Antibody variants against a bacterial SRPBCC family protein

Target, a bacterial SRPBCC family protein: MIQRLVTSQVVNKPLDVVWRFFATPKNLNRITPPRMGFNFVSGFDQEMKEGLLIEYKVQILPLITTSWLTEITYMTPLESFVDEQRIGPYRFWYHEHRFHSLGTQTLVSDTITYSLPFGIIGNSPIPSAFVRSQLQSIFSYRHEKVNAIFNDDN

Starting antibody Fv, with heavy (HC) and light (LC) chains each numbered sequentially: VH: EVQLVQSGAEVKKPGASVKVSCKASGYIFYSDPMHWVRQAPGQGLEWIGGIFPNSGLTKYRQKFQGRVTMTADTSTSTVYMELSSLRSEDTAVYYCARKGTPGRFSRDDENGFVWGQGTLVTVSS VL: DVQVTQSPSSLSASVGDRVTITCRSSQSLKFSSGINRLSWYLHKPGKAPQLLIYEASNRASGVPDRFSGSGSGTDFTLTISSLQPEDFATYYCMQDDPPPYTFGQGTKVEIK

This is the structural model for those sequences.
């Protein structure tokens, strides 16, 4: 079952500043909840570009850590980039990041198209609702941290 | 295939309002803004404003602030532009437009804008 | 607001001529990445505008090689290397960051 999560956030900095933050792979850990146990393995020290592979480990459940290999598949500077899972807990993961100038502010939009592993997990409403709730929690945290970072930076 | 289909031509009297629709098909109608641009007879192109359909956020050119309202209905993939207190100088062809989005779900790896066919609004006494 | 000014307002040329149109911005359109947020459009009566050049120098898909864009910062040029009969139109430059987006006044190209 294909599912989609859409969120947006107005950031109080101009497009160039906001783009540079999000197009820097190292900054991902600054906006990821600590409970995720987020640890970069490789690819985080490179400039973002199409074809870049970024590997990290995340804690998806208490005491359960998994590898996540991300490829940056599409990039239009100052407009968008896409990350896709190559190895990880999802059957499908396509995360579109979009950035629009509002003058002195920037609208940051995220559209995540995903599906769960097939079988009972992917077809059951309870596991699907739980994963959706966890994704919403992750993006709520991200929204708060992004807001704090850019309000403090002048 | 991405398409923007606008409502038909309108004739209005000064002081009235007009509401032009723009229905999108062939793409996901979420985060991309929809822009509105007009051209009066013998004049150049003029950006009116835009709307982000998912958030409802709007930005208008200052000269239209207070007279224009843009809305979106994501369930029908339609955006609307309403212009009130019409004057004869508002006679123009009104276009909706959005920029193409490259990616796996886009069939077009294009950076060009997709434009509606235009809607003639005539304001005359 | 950012103003963009085109010149000339009109020109007349023969098939095969090299044509240049300039666009000047009231402030720099160049980002630290080197990208310039300036586009060129072609517009014929009764038709929707057509994107020719984006980010100052990139041809849009399907646009013939005779169209090229150049320039950076505040000064930009559209060049048609060998004018064809189908190229008679009005050409506009547009800045699309920041809002409000602004178009140049237009340049009408007439074929002799």
């Amino acid at each position: 079952m294909i599912q989609r999560l859409v969120t947006s956030q107005v950031v109080n900095k101009p497009l160039d500043v906001v783009w540079r933050f999000f197009a820097t792979p190292k900054n991902l850990n600054r906006i990821t909840p600590p409970r995720m146990g987020f640890n970069f393995v490789s690819g985080f020290d490179q400039e973002m570009k199409e074809g870049l592979l970024i590997e990290y480990k995340v804690q998806i459940l208490p005491l359960i850590t998994t590898s996540w290999l991300t490829e940056i598949t599409y990039m239009t500077p100052l407009e968008s980039f896409v990350d896709e899972q190559r190895i990880g807990p999802y059957r499908f993961w396509y995360h579109e990041h979009r950035f629009h100038s509002l003058g002195t502010q920037t609208l940051v939009s995220d559209t995540i198209t995903y599906s769960l592993p097939f079988g009972i997990i992917g077809n059951s409403p309870i596991p699907s609702a739980f994963v959706r709730s966890q994704l919403q929690s992750i993006f709520s945290y991200r929204h708060e941290k992004v807001n704090a970072i850019f309000n403090d930076d002048n | 295939e991405v398409q923007l289909v606008q409502s038909g031509a309108e004739v209005k009297k000064p002081g009235a309002s007009v509401k032009v629709s723009c229905k999108a098909s062939g793409y996901i109608f979420y985060s991309d803004p929809m822009h509105w641009v007009r051209q009066a007879p013998g004049q150049g192109l003029e950006w009116i404003g835009g709307i982000f359909p998912n958030s409802g956020l709007t930005k208008y050119r200052q000269k239209f602030q207070g007279r224009v309202t843009m809305t979106a209905d994501t369930s029908t993939s339609t955006v609307y532009m309403e212009l009130s207190s019409l004057r004869s100088e508002d006679t123009a062809v009104y276009y909706c437009a959005r920029k193409g989005t490259p990616g796996r779900f886009s069939r077009d790896d294009e950076n060009g804008f997709v434009w509606g066919q235009g809607t003639l609004v005539t304001v005359s006494s | 607001d950012v103003q963009v000014t085109q010149s000339p307002s009109s020109l007349s040329a023969s098939v095969g001529d090299r044509v240049t149109i300039t666009c000047r911005s009231s402030q720099s359109l160049k980002f630290s990445s080197g990208i310039n947020r300036l586009s060129w459009y072609l517009h014929k009566p009764g038709k929707a505008p057509q994107l020719l050049i984006y980010e100052a120098s990139n041809r849009a898909s399907g646009v013939p090689d005779r169209f090229s864009g150049s320039g950076s910062g505040t000064d930009f040029t559209l060049t048609i290397s060998s004018l064809q009969p189908e190229d008679f139109a009005t050409y506009y430059c547009m800045q699309d960051d920041p809002p409000p987006y602004t178009f140049g006044q237009g340049t009408k190209v007439e074929i002799k």

All structures and outcomes here come from computation, and none was measured in the laboratory.

1. LC S32, in CDR-L1, hydrogen-bonds to target D16. With LC S32→R, is binding tightened or loosened relative to the starting baseline? Prediction: Greatly loosened, by the look of it. The mutant has no reliable modelled pose, so its contacts are unknown. Arginine complements aspartate in charge, but it may be too long for a spot where a small hydroxyl already reaches its partner.

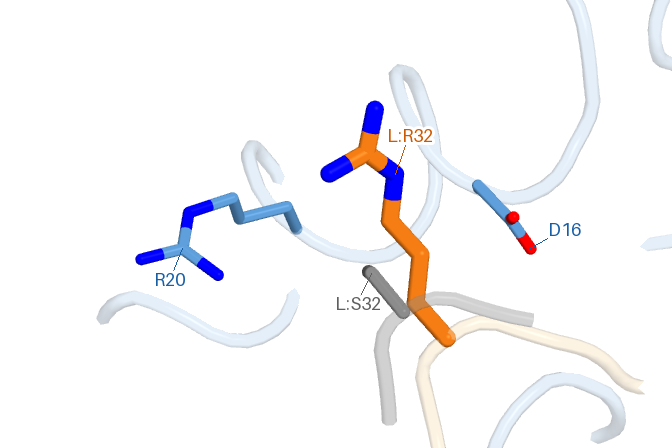
LC S32→R beside target D16 and R20, with the old side chain in gray, the new one in orange and target residues in blue. Each close-up shows one of several predicted models, with close polar atoms joined by dashes; the description keeps to bonds found in a majority of the models.

2. HC K59, in CDR-H2, rests against target L102. HC R104, in CDR-H3, lies against target Y74, E84 and Y94, forming a salt bridge to E84 and a backbone hydrogen bond to Y94 despite the like charge of target R86 nearby. If HC K59→V and HC R104→I were the only differences from the baseline, would binding remain the same? Prediction: No, it would fall sharply. The antibody can no longer be placed with confidence. Isoleucine cannot replace the arginine's salt bridge, which is a plausible cause, but neither change is tested alone.

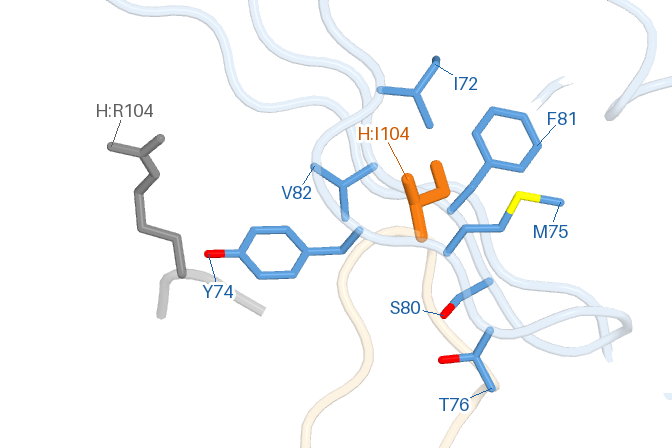
HC R104→I, laid onto the earlier pose, with target residues including Y74, T76, S80 and V82.

3. LC F31, in CDR-L1, touches target L15, D16 and L78, while LC P99, in CDR-L3, sits against target S101 and L102. Do LC F31→L and LC P99→F improve binding? Prediction: Yes, and this mutant becomes the baseline. LC L31 keeps only target L78. LC F99 contacts target L102 and makes a backbone-to-backbone hydrogen bond with S101. LC P98 now meets target S101 and G103, while LC I35 leaves target P77 and L78. The light-chain loops may settle more favorably, though either change could be responsible.

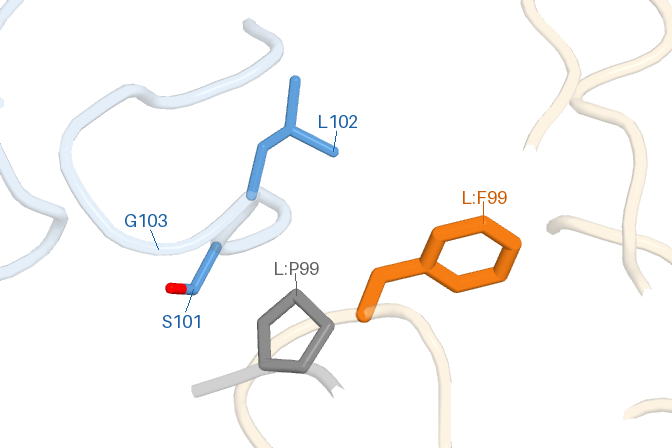
LC P99→F with target S101, L102 and G103.

4. HC F52, in CDR-H2, lies against target H100 and L107, and LC S33, in CDR-L1, grazes target L78. In which direction do HC F52→Y and LC S33→R shift affinity? Prediction: Downward; affinity likely drops steeply. No dependable pose emerges to explain why. A hydroxyl may be costly to bury in a largely nonpolar patch, or arginine may crowd the light-chain loop.

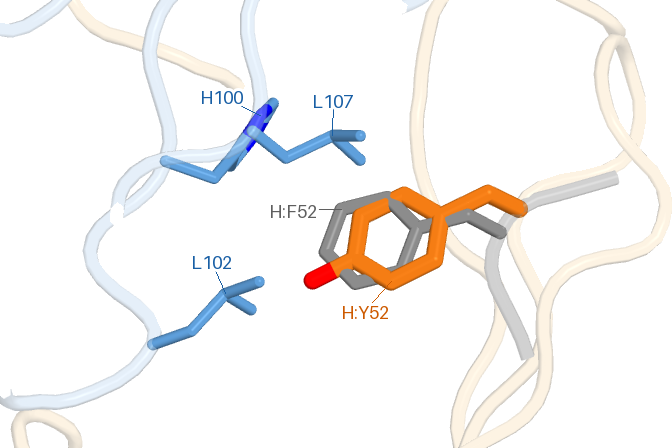
HC F52→Y, laid onto the earlier pose, with target H100, L102 and L107.

5. HC N111, in CDR-H3, has no lasting contact with the target. With HC N111→R, is binding tightened or loosened? Prediction: Tightened, it appears, and the change joins the baseline. The arginine forms a salt bridge with target E79. HC T101 gains a hydrogen bond to target H100, and HC P102 meets target Y74 and T76. Meanwhile HC F105 loses target F92 and T113, and LC P98 loses target S101. The likely benefit is a long, positive side chain reaching an acid that asparagine does not engage.

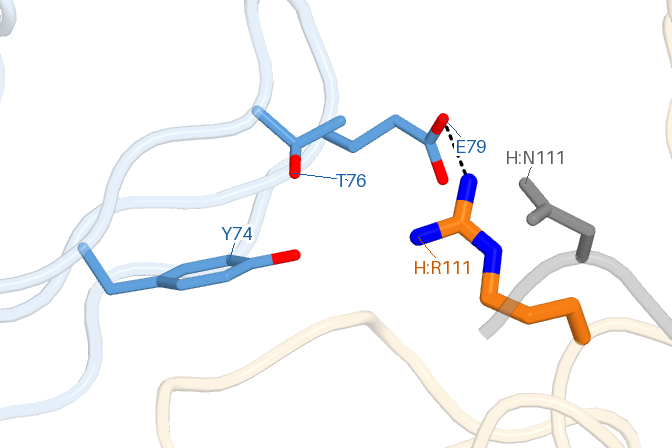
HC N111→R with target Y74, T76 and E79.

6. HC Y30, in CDR-H1, leans on target V6. HC T101, in CDR-H3, touches target R98 and hydrogen-bonds to H100. If only HC Y30→T and HC T101→N were made, would binding remain the same? Prediction: No, it would decrease. HC T30 hardly reaches target V6. HC N101 touches and hydrogen-bonds to target R98, but its neighbor HC P102 loses target T76 and E79 and a backbone hydrogen bond to S80. HC F105 regains target F92. Removing the branched threonine may unsettle CDR-H3, although the smaller residue at HC 30 could also contribute.

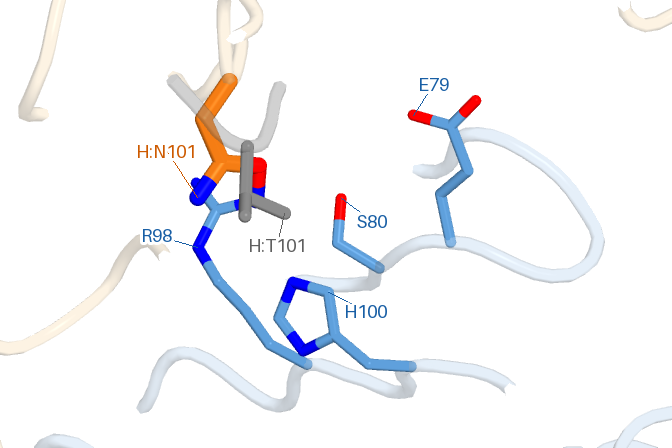
HC T101→N with target E79, S80, R98 and H100.

7. In the baseline's CDR-H1, HC Y30 contacts target V6, and HC D32 only brushes target R98 and H100. Do HC Y30→T and HC D32→T improve binding? Prediction: No, they are roughly neutral, so the baseline stands. HC T30 skims target V6, and HC T32 has no consistent partner. HC F105 picks up target F92 and T113, while HC T101 loses its bond to target H100 and HC P102 loses target T76 and E79. Neither replaced side chain seems essential here. That casts suspicion on HC T101→N in mutant 6, without proving it responsible.

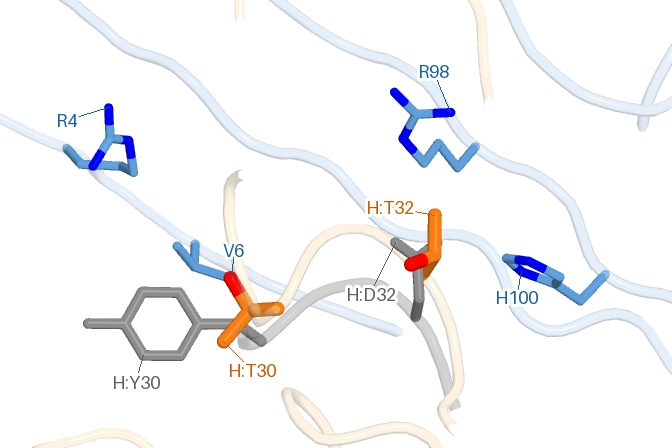
HC Y30→T and HC D32→T with target R4, V6, R98 and H100.

8. HC G103, in CDR-H3, makes glancing contact with target Y74. Which way does HC G103→D move affinity? Prediction: Downward; affinity likely drops. The aspartate forms a salt bridge with target R98 but also sits close to the negative target E96. The loop gains hydrogen bonds to target T73 and Y74 and a salt bridge to target E50, while losing the bond to target H100 and the packing of HC P102 against target Y74 and T76. Charge repulsion, or the loss of glycine's backbone freedom, may outweigh the new bonds.

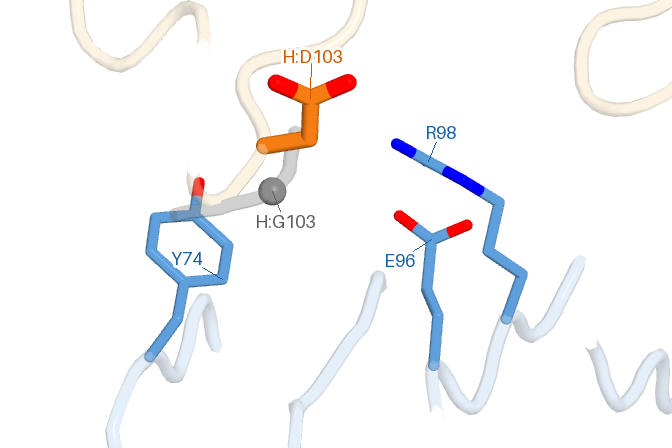
HC G103→D with target Y74, E96 and R98.

9. HC F105, in CDR-H3, rests on target Y94, and LC S33 lightly touches target P77 and L78. With HC F105→D and LC S33→R, is binding tightened or loosened? Prediction: Much loosened, by the look of it. LC R33 forms a salt bridge with target E47 and lies against P77, but HC D105 holds no contact. HC T101 also loses target R98 and H100, and HC P102 loses target Y74. A carboxylate is probably a poor substitute for a ring on this aromatic surface. However, LC S33→R also appears in mutant 4 and may share the blame.

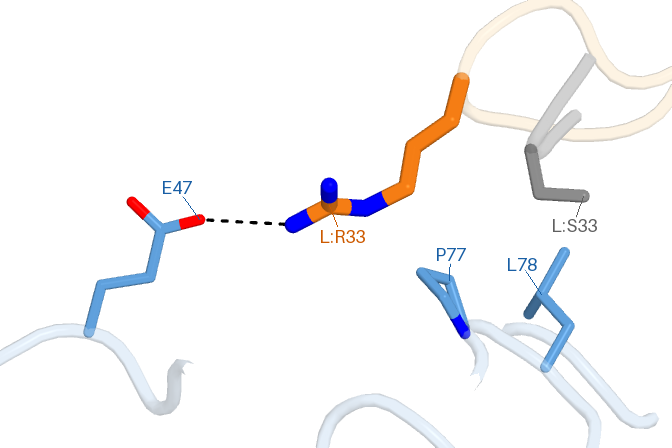
LC S33→R with target E47, P77 and L78.

10. HC S31, in CDR-H1, sits against target R98. If HC S31→E were the only difference from the baseline, would binding remain the same? Prediction: No, it would weaken. The glutamate touches target V6 and R98, forms a salt bridge with R98 and hydrogen-bonds to target T111, but the antibody shifts. HC P33 and F52 lose target H100, HC I28 replaces HC N54 at target V6, and HC F52 and L57 meet target V10. Accommodating the longer side chain seems to compromise the wider fit.

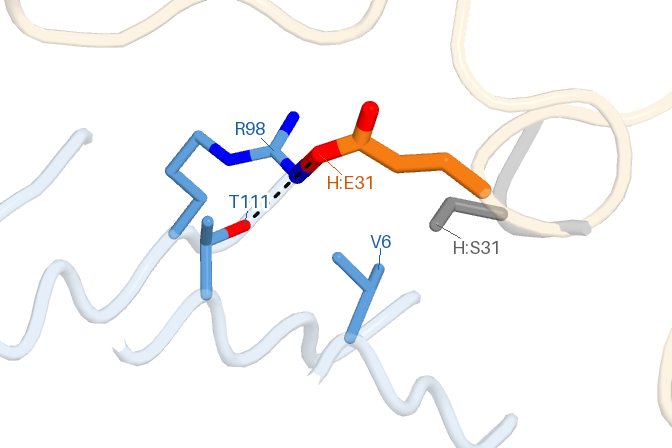
HC S31→E with target V6, R98 and T111, the old binder laid onto the new pose.

11. HC Y30 touches target V6, and LC F99 touches target L102. Do HC Y30→G and LC F99→P improve binding? Prediction: Yes, and both changes enter the baseline. HC G30 makes no stable contact, while the restored LC P99 fits against target S101 and L102. HC R104 gains packing with target E84, as does HC F105 with target T113. HC T101 gives up its bond to target H100, and HC P102 leaves target Y74 and T76. Glycine may relax CDR-H1, or proline may brace CDR-L3, but their effects cannot be separated. The phenylalanine from mutant 3 appears dispensable.

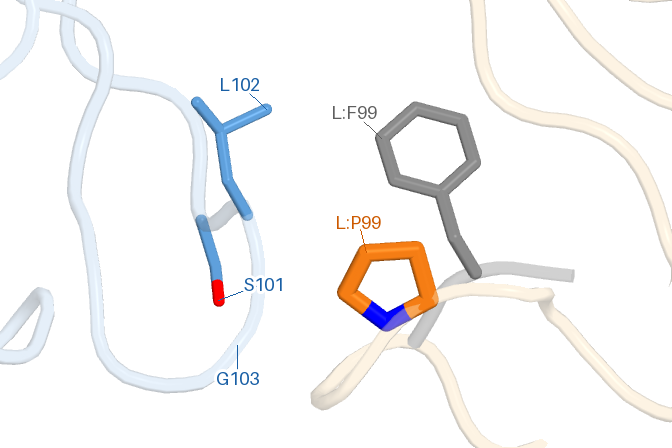
LC F99→P with target S101, L102 and G103.

12. LC I35, in CDR-L1, contacts target L78, and LC P99 contacts target S101 and L102. In which direction do LC I35→V and LC P99→G shift affinity? Prediction: Downward; affinity probably falls. Neither smaller residue stays in touch with the target. HC F105 also loses target T113, although HC P102 gains a backbone hydrogen bond to target S80. Lost nonpolar packing at either site, perhaps with a floppier CDR-L3, is the likely cost.

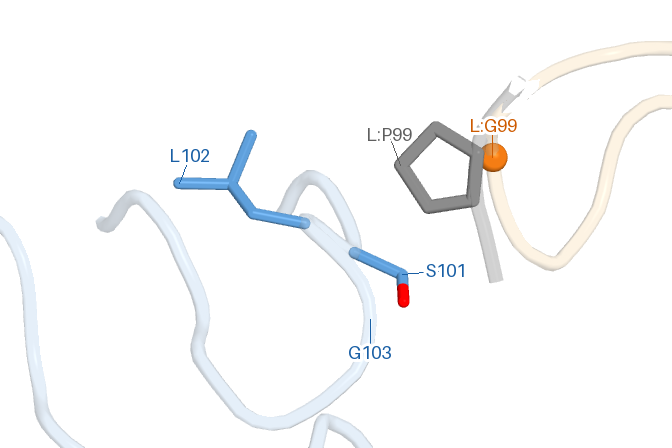
LC P99→G with target S101, L102 and G103.

13. HC F105 now nestles against target F92, Y94 and T113. With HC F105→I, is binding tightened or loosened? Prediction: Loosened, it seems. Isoleucine retains only target Y94, and the adjacent HC R104 loses its packing against target E84 and Y94. Hydrophobicity alone appears insufficient: a broad, flat ring probably spans this patch and helps position the arginine beside it.

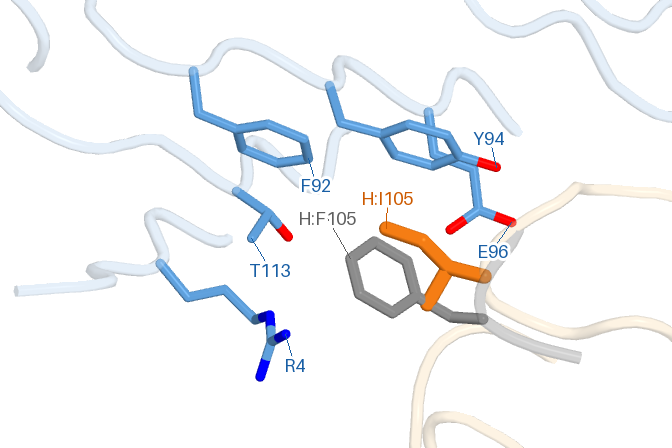
HC F105→I with target residues including F92, Y94 and T113.

14. HC S55, in CDR-H2, just reaches target S8 and L107. HC T101 lies against target S80 and hydrogen-bonds to R98. If HC S55→Y and HC T101→Y were the only differences from the baseline, would binding remain the same? Prediction: No, it would decrease. HC Y55 meets target T7 and S8. HC Y101 touches target R98 but lacks the hydrogen bond and the S80 contact, and HC S31 loses target R98. As in mutant 6, a preference for threonine at HC 101 would fit, but the accompanying change leaves this uncertain.

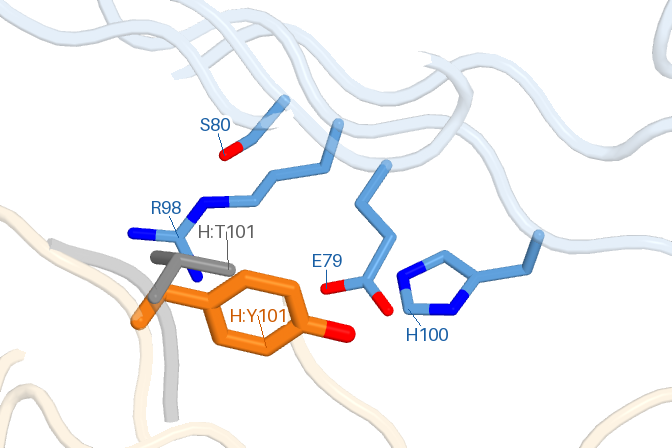
HC T101→Y with target E79, S80, R98 and H100.

The best design overall is mutant 11, which differs from the start by HC Y30→G, HC N111→R and LC F31→L. It is predicted to bind far better than the start, and its interface is modelled with moderate confidence.

Its sequence: VH: EVQLVQSGAEVKKPGASVKVSCKASGYIFGSDPMHWVRQAPGQGLEWIGGIFPNSGLTKYRQKFQGRVTMTADTSTSTVYMELSSLRSEDTAVYYCARKGTPGRFSRDDERGFVWGQGTLVTVSS VL: DVQVTQSPSSLSASVGDRVTITCRSSQSLKLSSGINRLSWYLHKPGKAPQLLIYEASNRASGVPDRFSGSGSGTDFTLTISSLQPEDFATYYCMQDDPPPYTFGQGTKVEIK

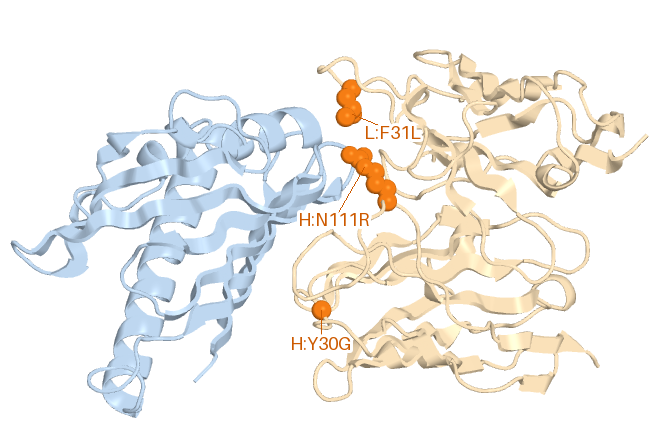
The whole final complex, with the target in pale blue, the binder in pale orange and side chains that differ from the start as orange spheres.

For this target, the predictions favor a CDR-H3 that combines positive charge with aromatic packing. HC K99 and R111 pair with target E79, HC R104 pairs with target E84, and the ring of HC F105 covers target F92, Y94 and T113. Single changes support arginine at HC 111 and phenylalanine at HC 105 most directly.

Around that loop, the models favor nonpolar HC F52 and L57 on target L102 and L107, LC P99 on target S101 and L102, and LC I35 on target L78. Small polar side chains suit HC S31 and T101 near target R98, and LC S32 and S33 near target D16. HC 30 needs no large side chain.

The predictions argue against arginine at LC 32, glutamate at HC 31, aspartate at HC 103 and loss of the ring at HC 105. Less certainly, paired changes warn against arginine at LC 33, replacing HC F52, T101 or R104, and trimming LC I35 and P99. A new salt bridge seems to help only when the surrounding fit survives.